The starting design is an 83-residue minibinder with three helices, and it lays mainly its second and third helices against a helical face of ClpS, the bacterial adaptor of the ATP-dependent Clp protease.

The target sequence is: MAAVSLHRASSAGRPETIDSSRRDFGWRTILFNCDCHSFQQVAFQLVKAIRCDFQRGLALANVVHLTGSATVFKGSRERCEAVSEVLGAIGLRVTVDQ

The starting binder is: DFIKKIIKKFRKKFKKKLKKILKKFGLKPDKSADKFVEAPEQYFKSILEEKQREEGLTEEEAEEEMEEFIDDILEIFEEALEQ

Folding the sequences together gives this model.
């Protein structure tokens, strides 16, 4: 990237409405319920996406089914989007927000 | 076959504890709570069968594994509901 971009995520014209060395954290990945996959399939994909053990994946899959959605990961925007990409690869519905 | 006996205990205990957690959060237990226990049960059964093949298990050891597994997974479930 050209010398215009330092270590900040700013590319062109992005306003700095808070600290100019903004830290990228406090984001979350939210998984939504579907009837498109078994609990085991969802749990396995969670293991891949968030690097949890299978027990956690199963627990989260059940919560998502029961309540309609659940936060499955918290972290930086980049990490949350990576998790979202892995979950979405098998057609799971996911969002990333802050 | 004590594995079958332990799995029957797993199913009963898991559902009982799950219903208590749901009530705590104001969620009505589904009459088909069986669908929520099926995947954890199958996974736990595979763990027991593997340990039996590799090292052998006593019924008492299997029961301890069951109690620990149920508590651990339901703790994660409850934590997720609190979020």
């Amino acid at each position: 990237m050209a010398a215009v971009s330092l270590h900040r995520a700013s590319s062109a014209g992005r306003p700095e409405t808070i600290d100019s060395s903004r830290r990228d954290f406090g984001w979350r990945t939210i998984l939504f319920n579907c009837d498109c996959h078994s609990f085991q399939q969802v749990a396995f994909q969670l293991v891949k996406a968030i690097r949890c053990d299978f027990q956690r994946g199963l627990a989260l899959a059940n919560v998502v089914h029961l309540t309609g959605s659940a936060t499955v990961f918290k972290g930086s925007r980049e990490r949350c989007e990576a998790v979202s990409e892995v979950l979405g690869a098998i057609g799971l519905r996911v969002t990333v927000d802050q | 076959d004590f594995i079958k006996k332990i799995i029957k205990k797993f199913r009963k205990k898991f559902k009982k504890k799950l219903k208590k957690i749901l009530k705590k959060f104001g969620l009505k237990p589904d009459k088909s709570a069986d669908k929520f226990v099926e995947a954890p049960e199958q996974y736990f059964k595979s763990i027991l069968e593997e340990k039996q093949r590799e090292e052998g298990l006593t019924e008492e050891e299997a029961e301890e594994e069951m109690e620990e597994f149920i508590d651990d997974i339901l703790e994660i479930f409850e934590e997720a509901l609190e979020q």

Every structure and outcome here comes from a structural model, so these are plausible predictions that nobody has checked by measurement.

From binder helix 2, F36 rests against target F39, N62, H65 and L66, while Y43 covers target F54 and L58. Helix 3 runs along target Q55, A59 and V63, and its E79 forms a salt bridge with target R56. Each round makes substitutions in the template, meaning the best binder so far.

Round 1 combines F36->H, at the ring lying against target F39, N62, H65 and L66, with F69->E, at a ring touching target Q55. The pair is predicted to render the binder far less potent at binding the target. No reliable bound arrangement emerges, so there are no new contacts to read. Making two hydrophobic contact residues polar probably costs too much packing, though their shares cannot be separated.

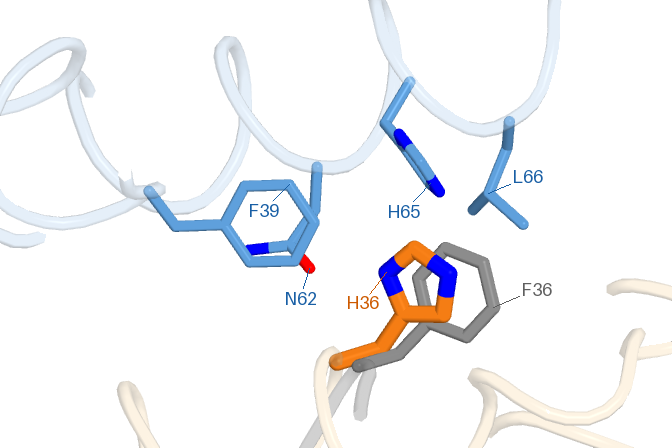
F36->H is shown with the old side chain in gray, the new one in orange, and target F39, N62, H65 and L66 in blue. These views use one predicted model apiece and draw its polar contacts as dashes; some don't hold up in repeat predictions, and the text doesn't count them.

Round 2 tries P40->F and F69->Y. The proline only grazes target L58 and N62, and F69 leans on target Q55. This variant's affinity probably sinks below the template's. F40 reaches target L58 and A59 and Y69 keeps Q55, but hydrogen bonds to target H65 and Q40 disappear. The added bulk may shift how helix 2 sits.

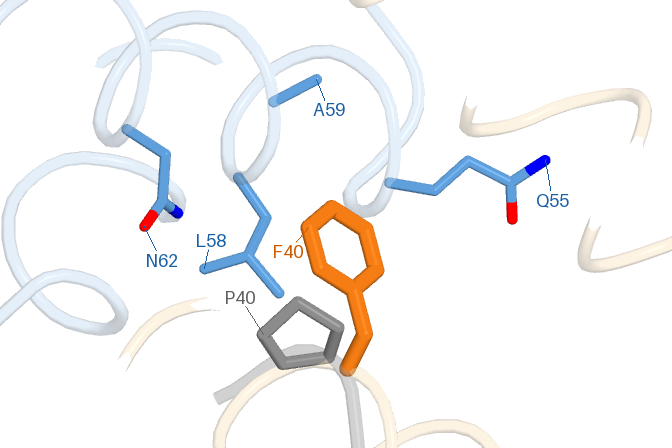
P40->F is shown beside target Q55, L58, A59 and N62.

Round 3 changes the same lightly engaged proline by P40->L and adds E75->D, at a position with no lasting target contact. The predicted affinity conferred by the pair exceeds that of the template, and both are carried forward. L40 settles against target Q55 and L58, while D75 stays clear. Target H65 now hydrogen-bonds to binder D30 and S32 instead of K35. Leucine is the likelier contributor, presumably filling space that proline left open.

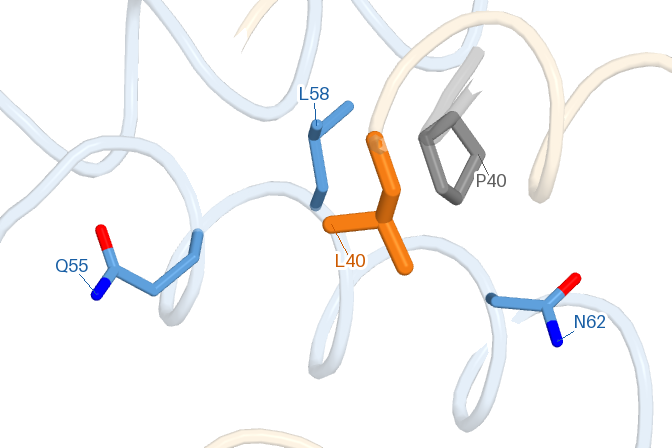
P40->L is shown with target Q55, L58 and N62.

Round 4 makes D30->L, S32->E and F36->L. The first two original residues hydrogen-bond to target H65, and F36 spans target F39, L58, A59 and N62. If these substitutions are made, binding is likely to be poorer. Neither L30 nor E32 holds on to the target, and L36 meets only N62 and L66. The lost hydrogen bonds and the missing ring could each be responsible.

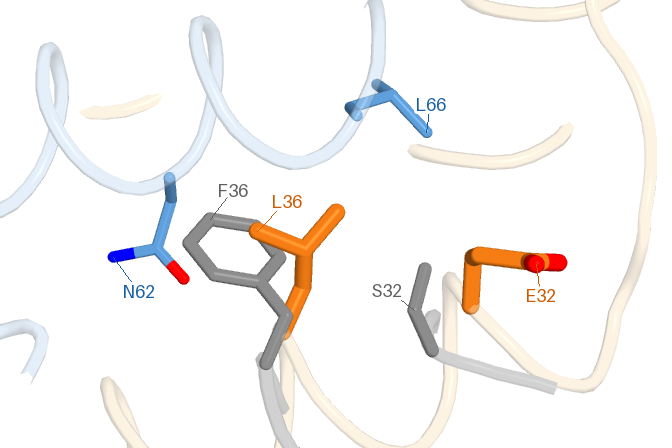
F36->L and S32->E are shown near target N62 and L66, with the old binder superimposed on the new pose.

Round 5 replaces the same two partners of target H65 through D30->H and S32->Q, and adds A80->M where alanine touches target V63. Predicted affinity afterwards stands above that of the template, so this becomes the new template. H30 lies against target F39, H65 and L66 and hydrogen-bonds to N62, Q32 retains F39 and H65, and M80 extends to L60. Broader coverage at both sites plausibly explains the gain.

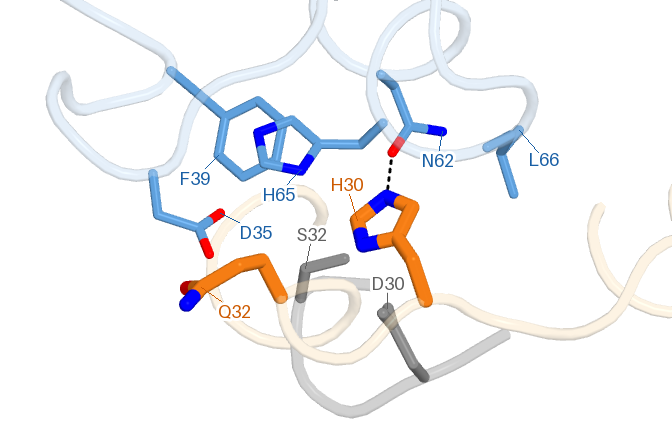
D30->H and S32->Q are shown among target D35, F39, N62, H65 and L66.

Round 6 makes M80->A alone, removing the side chain that bridges target L60 and V63. Once it is introduced, the design is expected to become a weaker binder. Alanine keeps V63 but cannot reach L60, which suggests that methionine's extra hydrophobic reach is useful in this template.

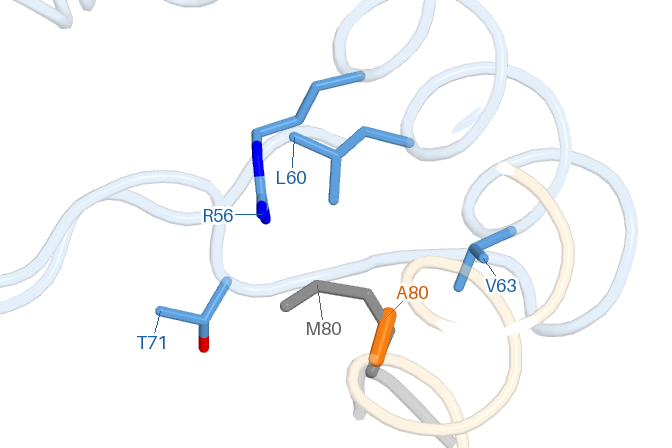
M80->A is shown with target R56, L60, V63 and T71.

Round 7 pairs I76->V with E79->K. I76 sits on target R56 and A59, and E79 makes the salt bridge to R56. In the model, these changes render the binder much less potent, and it finds no convincing placement. Putting a lysine opposite an arginine is the obvious suspect, but the shorter valine may also matter.

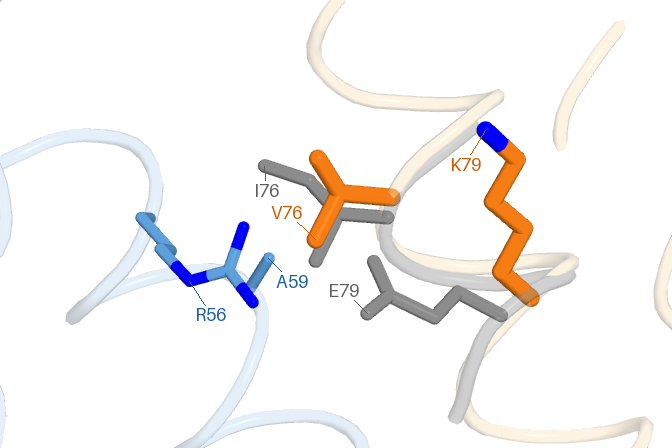
I76->V and E79->K are shown beside target R56 and A59.

Round 8 brings F36->A, Y43->H and E79->V. F36 covers target F39, L58, A59 and N62; Y43 touches target F54 and hydrogen-bonds to Q55; E79 pairs with target R56. The variant's affinity probably falls below the template's. A36 retains only N62 and V79 leaves the interface, although H43 still meets F54, Q55 and L58. Lost packing and lost charge pairing are both credible causes.

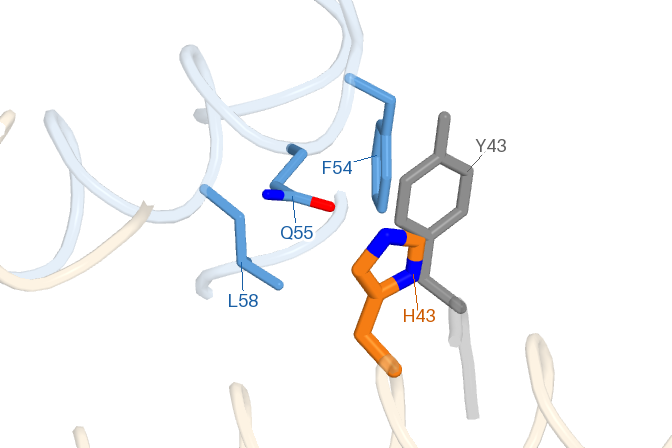
Y43->H is shown against target F54, Q55 and L58.

Round 9 revisits that phenylalanine and that salt bridge with F36->N and E79->W, and adds L22->M where helix 1 touches target L66. The computed affinity conferred by the three trails the template's by a wide margin. The complex is too uncertain to interpret, but a small polar asparagine would be a poor match for target F39 and L58.

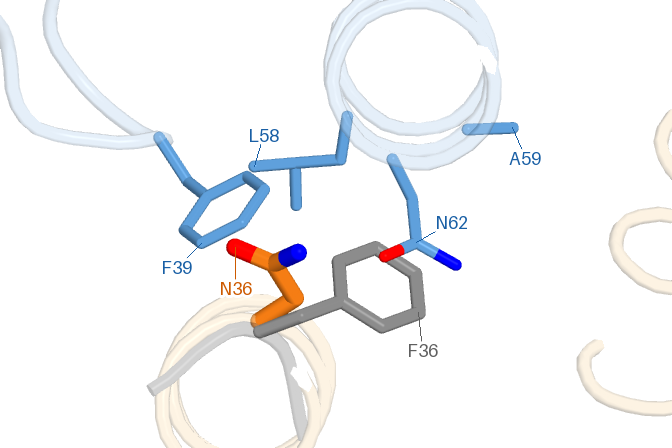
F36->N is shown with target F39, L58, A59 and N62, the variant superimposed on the earlier design's pose.

Round 10 makes the single substitution F77->M, where the ring contacts target A59, N62 and V63. With this change, binding is likely to be better, and M77 joins the template. Methionine keeps A59 and V63 and gives up N62. No added contact accounts for the gain; perhaps a flexible chain fits this spot more easily than a rigid ring.

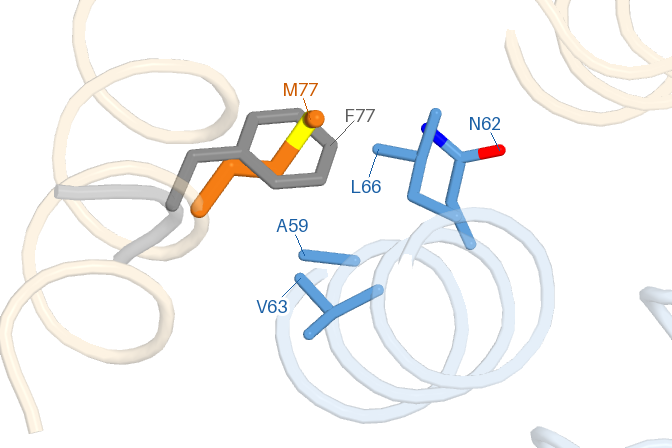
F77->M is shown with target A59, N62, V63 and L66.

Round 11 tests E82->A, at a glutamate with no persistent contact with ClpS. Modelled affinity after the substitution stands about level with that of the template, which is kept unchanged. Alanine makes no contact either, as suits a position outside the interface.

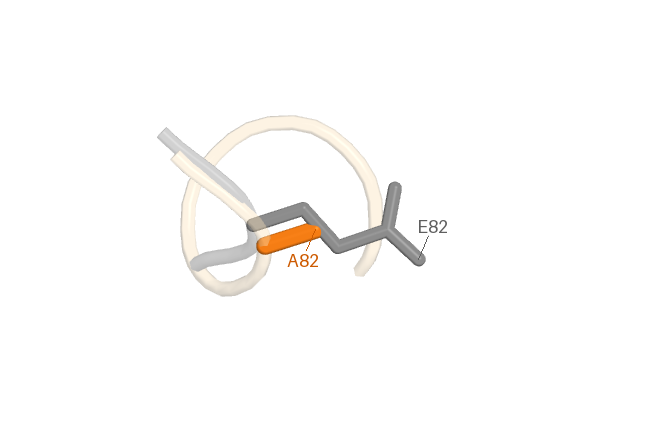
E82->A is shown with no target residue near enough to draw.

Round 12 combines H30->D, I76->T and M80->A. H30 touches target F39, H65 and L66 and hydrogen-bonds to N62, I76 rests on target R56 and A59, and M80 spans target L60 and V63. Once these are introduced, the design becomes a tighter binder in the prediction, and all three are kept. D30 hydrogen-bonds to H65, T76 adds L60, and A80 holds only V63, while the salt bridge from binder E79 is lost. Since M80->A alone was unfavorable earlier, the other changes probably compensate, possibly because threonine takes over the L60 contact.

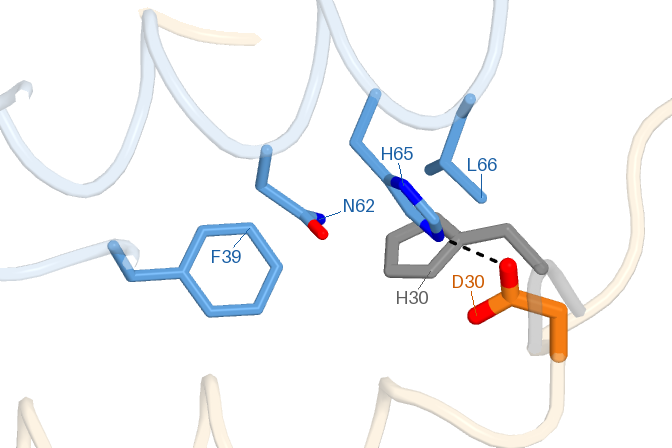
H30->D is shown among target F39, N62, H65 and L66.

Round 13 makes L81->S, where leucine lies against target V63. This is predicted to render the binder less potent. Serine hardly reaches V63, and binder L22 loses target L66. The valine seems to need a sizeable nonpolar partner here.

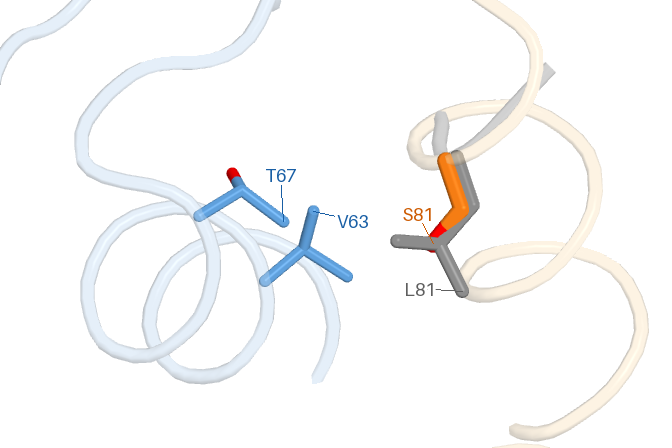
L81->S is shown beside target V63 and T67.

Round 14 joins A39->L, at an alanine touching target Q40 and L58, to L81->R, at the leucine on target V63. This variant's affinity probably drops below the template's. L39 gains target F39, but binder K35 and F36 lose it, and R81 moves from V63 to target T67. The larger residue at 39 may displace its neighbors, while arginine gives up a hydrophobic contact.

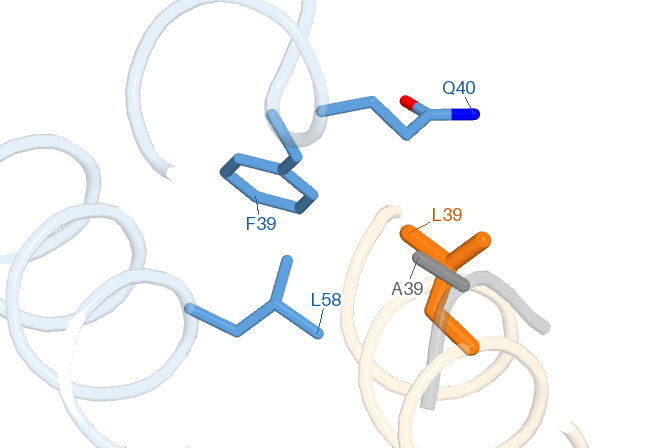
A39->L is shown with target F39, Q40 and L58.

Round 15 makes F36->L, Q42->A and L81->Q. F36 covers target F39, L58, A59 and N62, Q42 just brushes target Q40, and L81 sits on target V63. The expected affinity conferred by this set falls far short of the template's. L36 keeps only L58 and N62, A42 is out of contact, and Q81 merely skims V63 and T67. Binder D30 also releases target H65. Loosening both contact helices at once may explain the size of the loss.

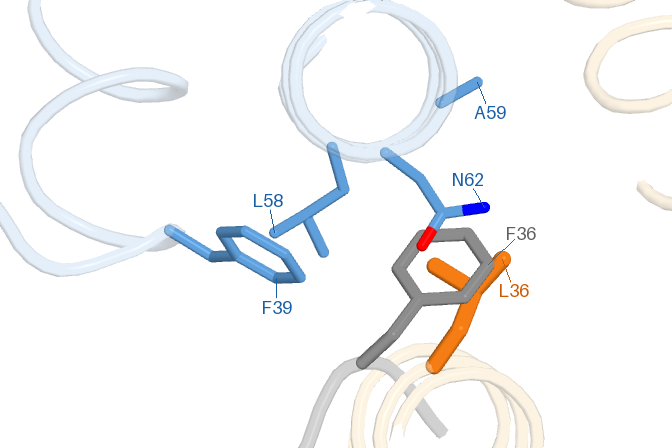
F36->L is shown against target F39, L58, A59 and N62.

Round 16 makes L40->P alone, removing the leucine from target Q55 and L58. If proline is restored, binding is likely to be far poorer. P40 makes only glancing contact with L58 and N62, binder F36 shifts toward target H65 and L66, and binder D30 loses H65. This isolates the value of L40, which appears both to fill space and to set the position of helix 2.

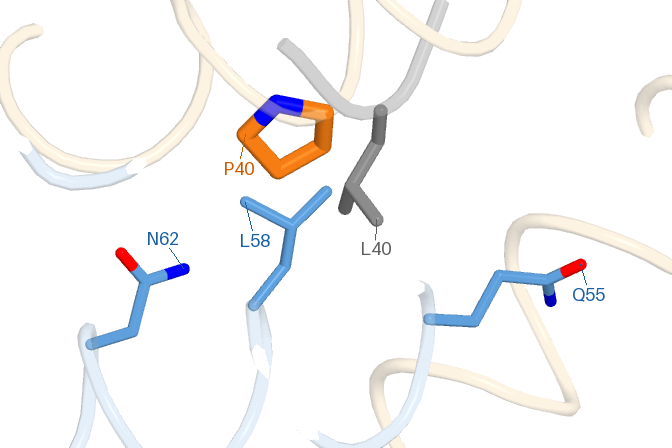
L40->P is shown with target Q55, L58 and N62.

Round 17 pairs T76->I with M77->Y. T76 contacts target R56, A59 and L60, and M77 contacts target A59 and V63. Predicted affinity after the pair stands below that of the template. Y77 gains a hydrogen bond to target N62, but I76 misses L60, and binder D72 loses a salt bridge it had formed with target R56. Bulkier side chains may keep helix 3 from seating as well.

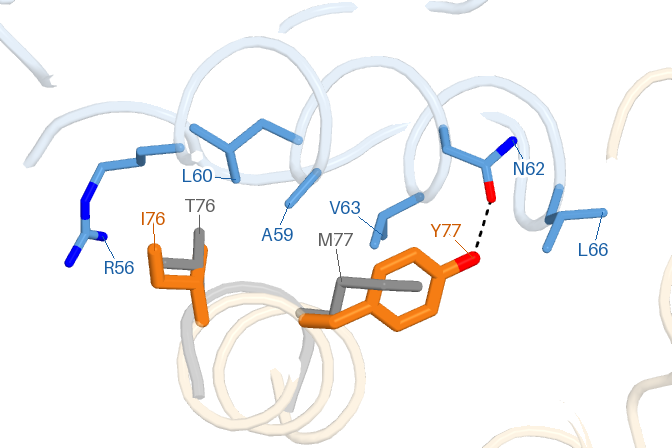
M77->Y and T76->I are shown along target R56, A59, L60, N62, V63 and L66.

Round 18 tries T76->E, at the same threonine on target R56, A59 and L60. Once glutamate is introduced, the design is modelled as a weaker binder. E76 keeps only R56 and comes near the negatively charged target D53, while binder D72 loses its hydrogen bond to target Q55. Charge repulsion and lost packing probably outweigh any attraction to the arginine.

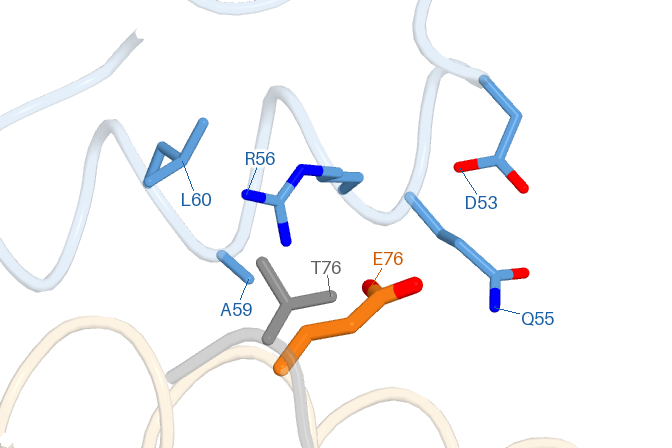
T76->E is shown with target D53, Q55, R56, A59 and L60.

The best design overall is the one from round 12, which is predicted to bind far better than the start, through a confidently modelled interface. Its net substitutions are S32->Q, P40->L, E75->D, I76->T and F77->M.

Its sequence is: DFIKKIIKKFRKKFKKKLKKILKKFGLKPDKQADKFVEALEQYFKSILEEKQREEGLTEEEAEEEMEEFIDDILDTMEEALEQ

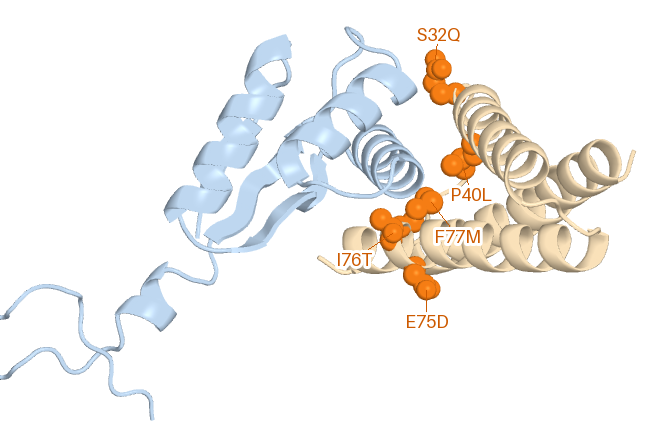
The whole final complex is shown with the target in pale blue, the binder in pale orange, and side chains that differ from the start as orange spheres.

The predictions favor a binder that covers the nonpolar surface formed by target F39, L58, A59, L60 and V63 with side chains of fitting size. The clearest evidence, from single substitutions, supports leucine at binder position 40 against target Q55 and L58, flexible methionine at 77 over target A59 and V63, and leucine at 81 on target V63. Binder F36 also looks central, since every variant lacking it fares worse, although it is never changed alone. Binder Y43, F69 and I73 complete the packing around target Q55, and L22 covers target L66. Target L60 seems worth reaching, whether from threonine at 76 or methionine at 80.

At the edges, the favored design has binder D30 hydrogen-bonding to target H65, Q32 lying against target F39 and H65, and D72 offering target R56 an acidic partner. The predictions argue against proline at 40, polar residues at 81, and glutamate at 76 near target D53. Less directly, they also discourage lysine at 79 facing target R56, extra bulk at 39, and aromatic rings at 40 or 77.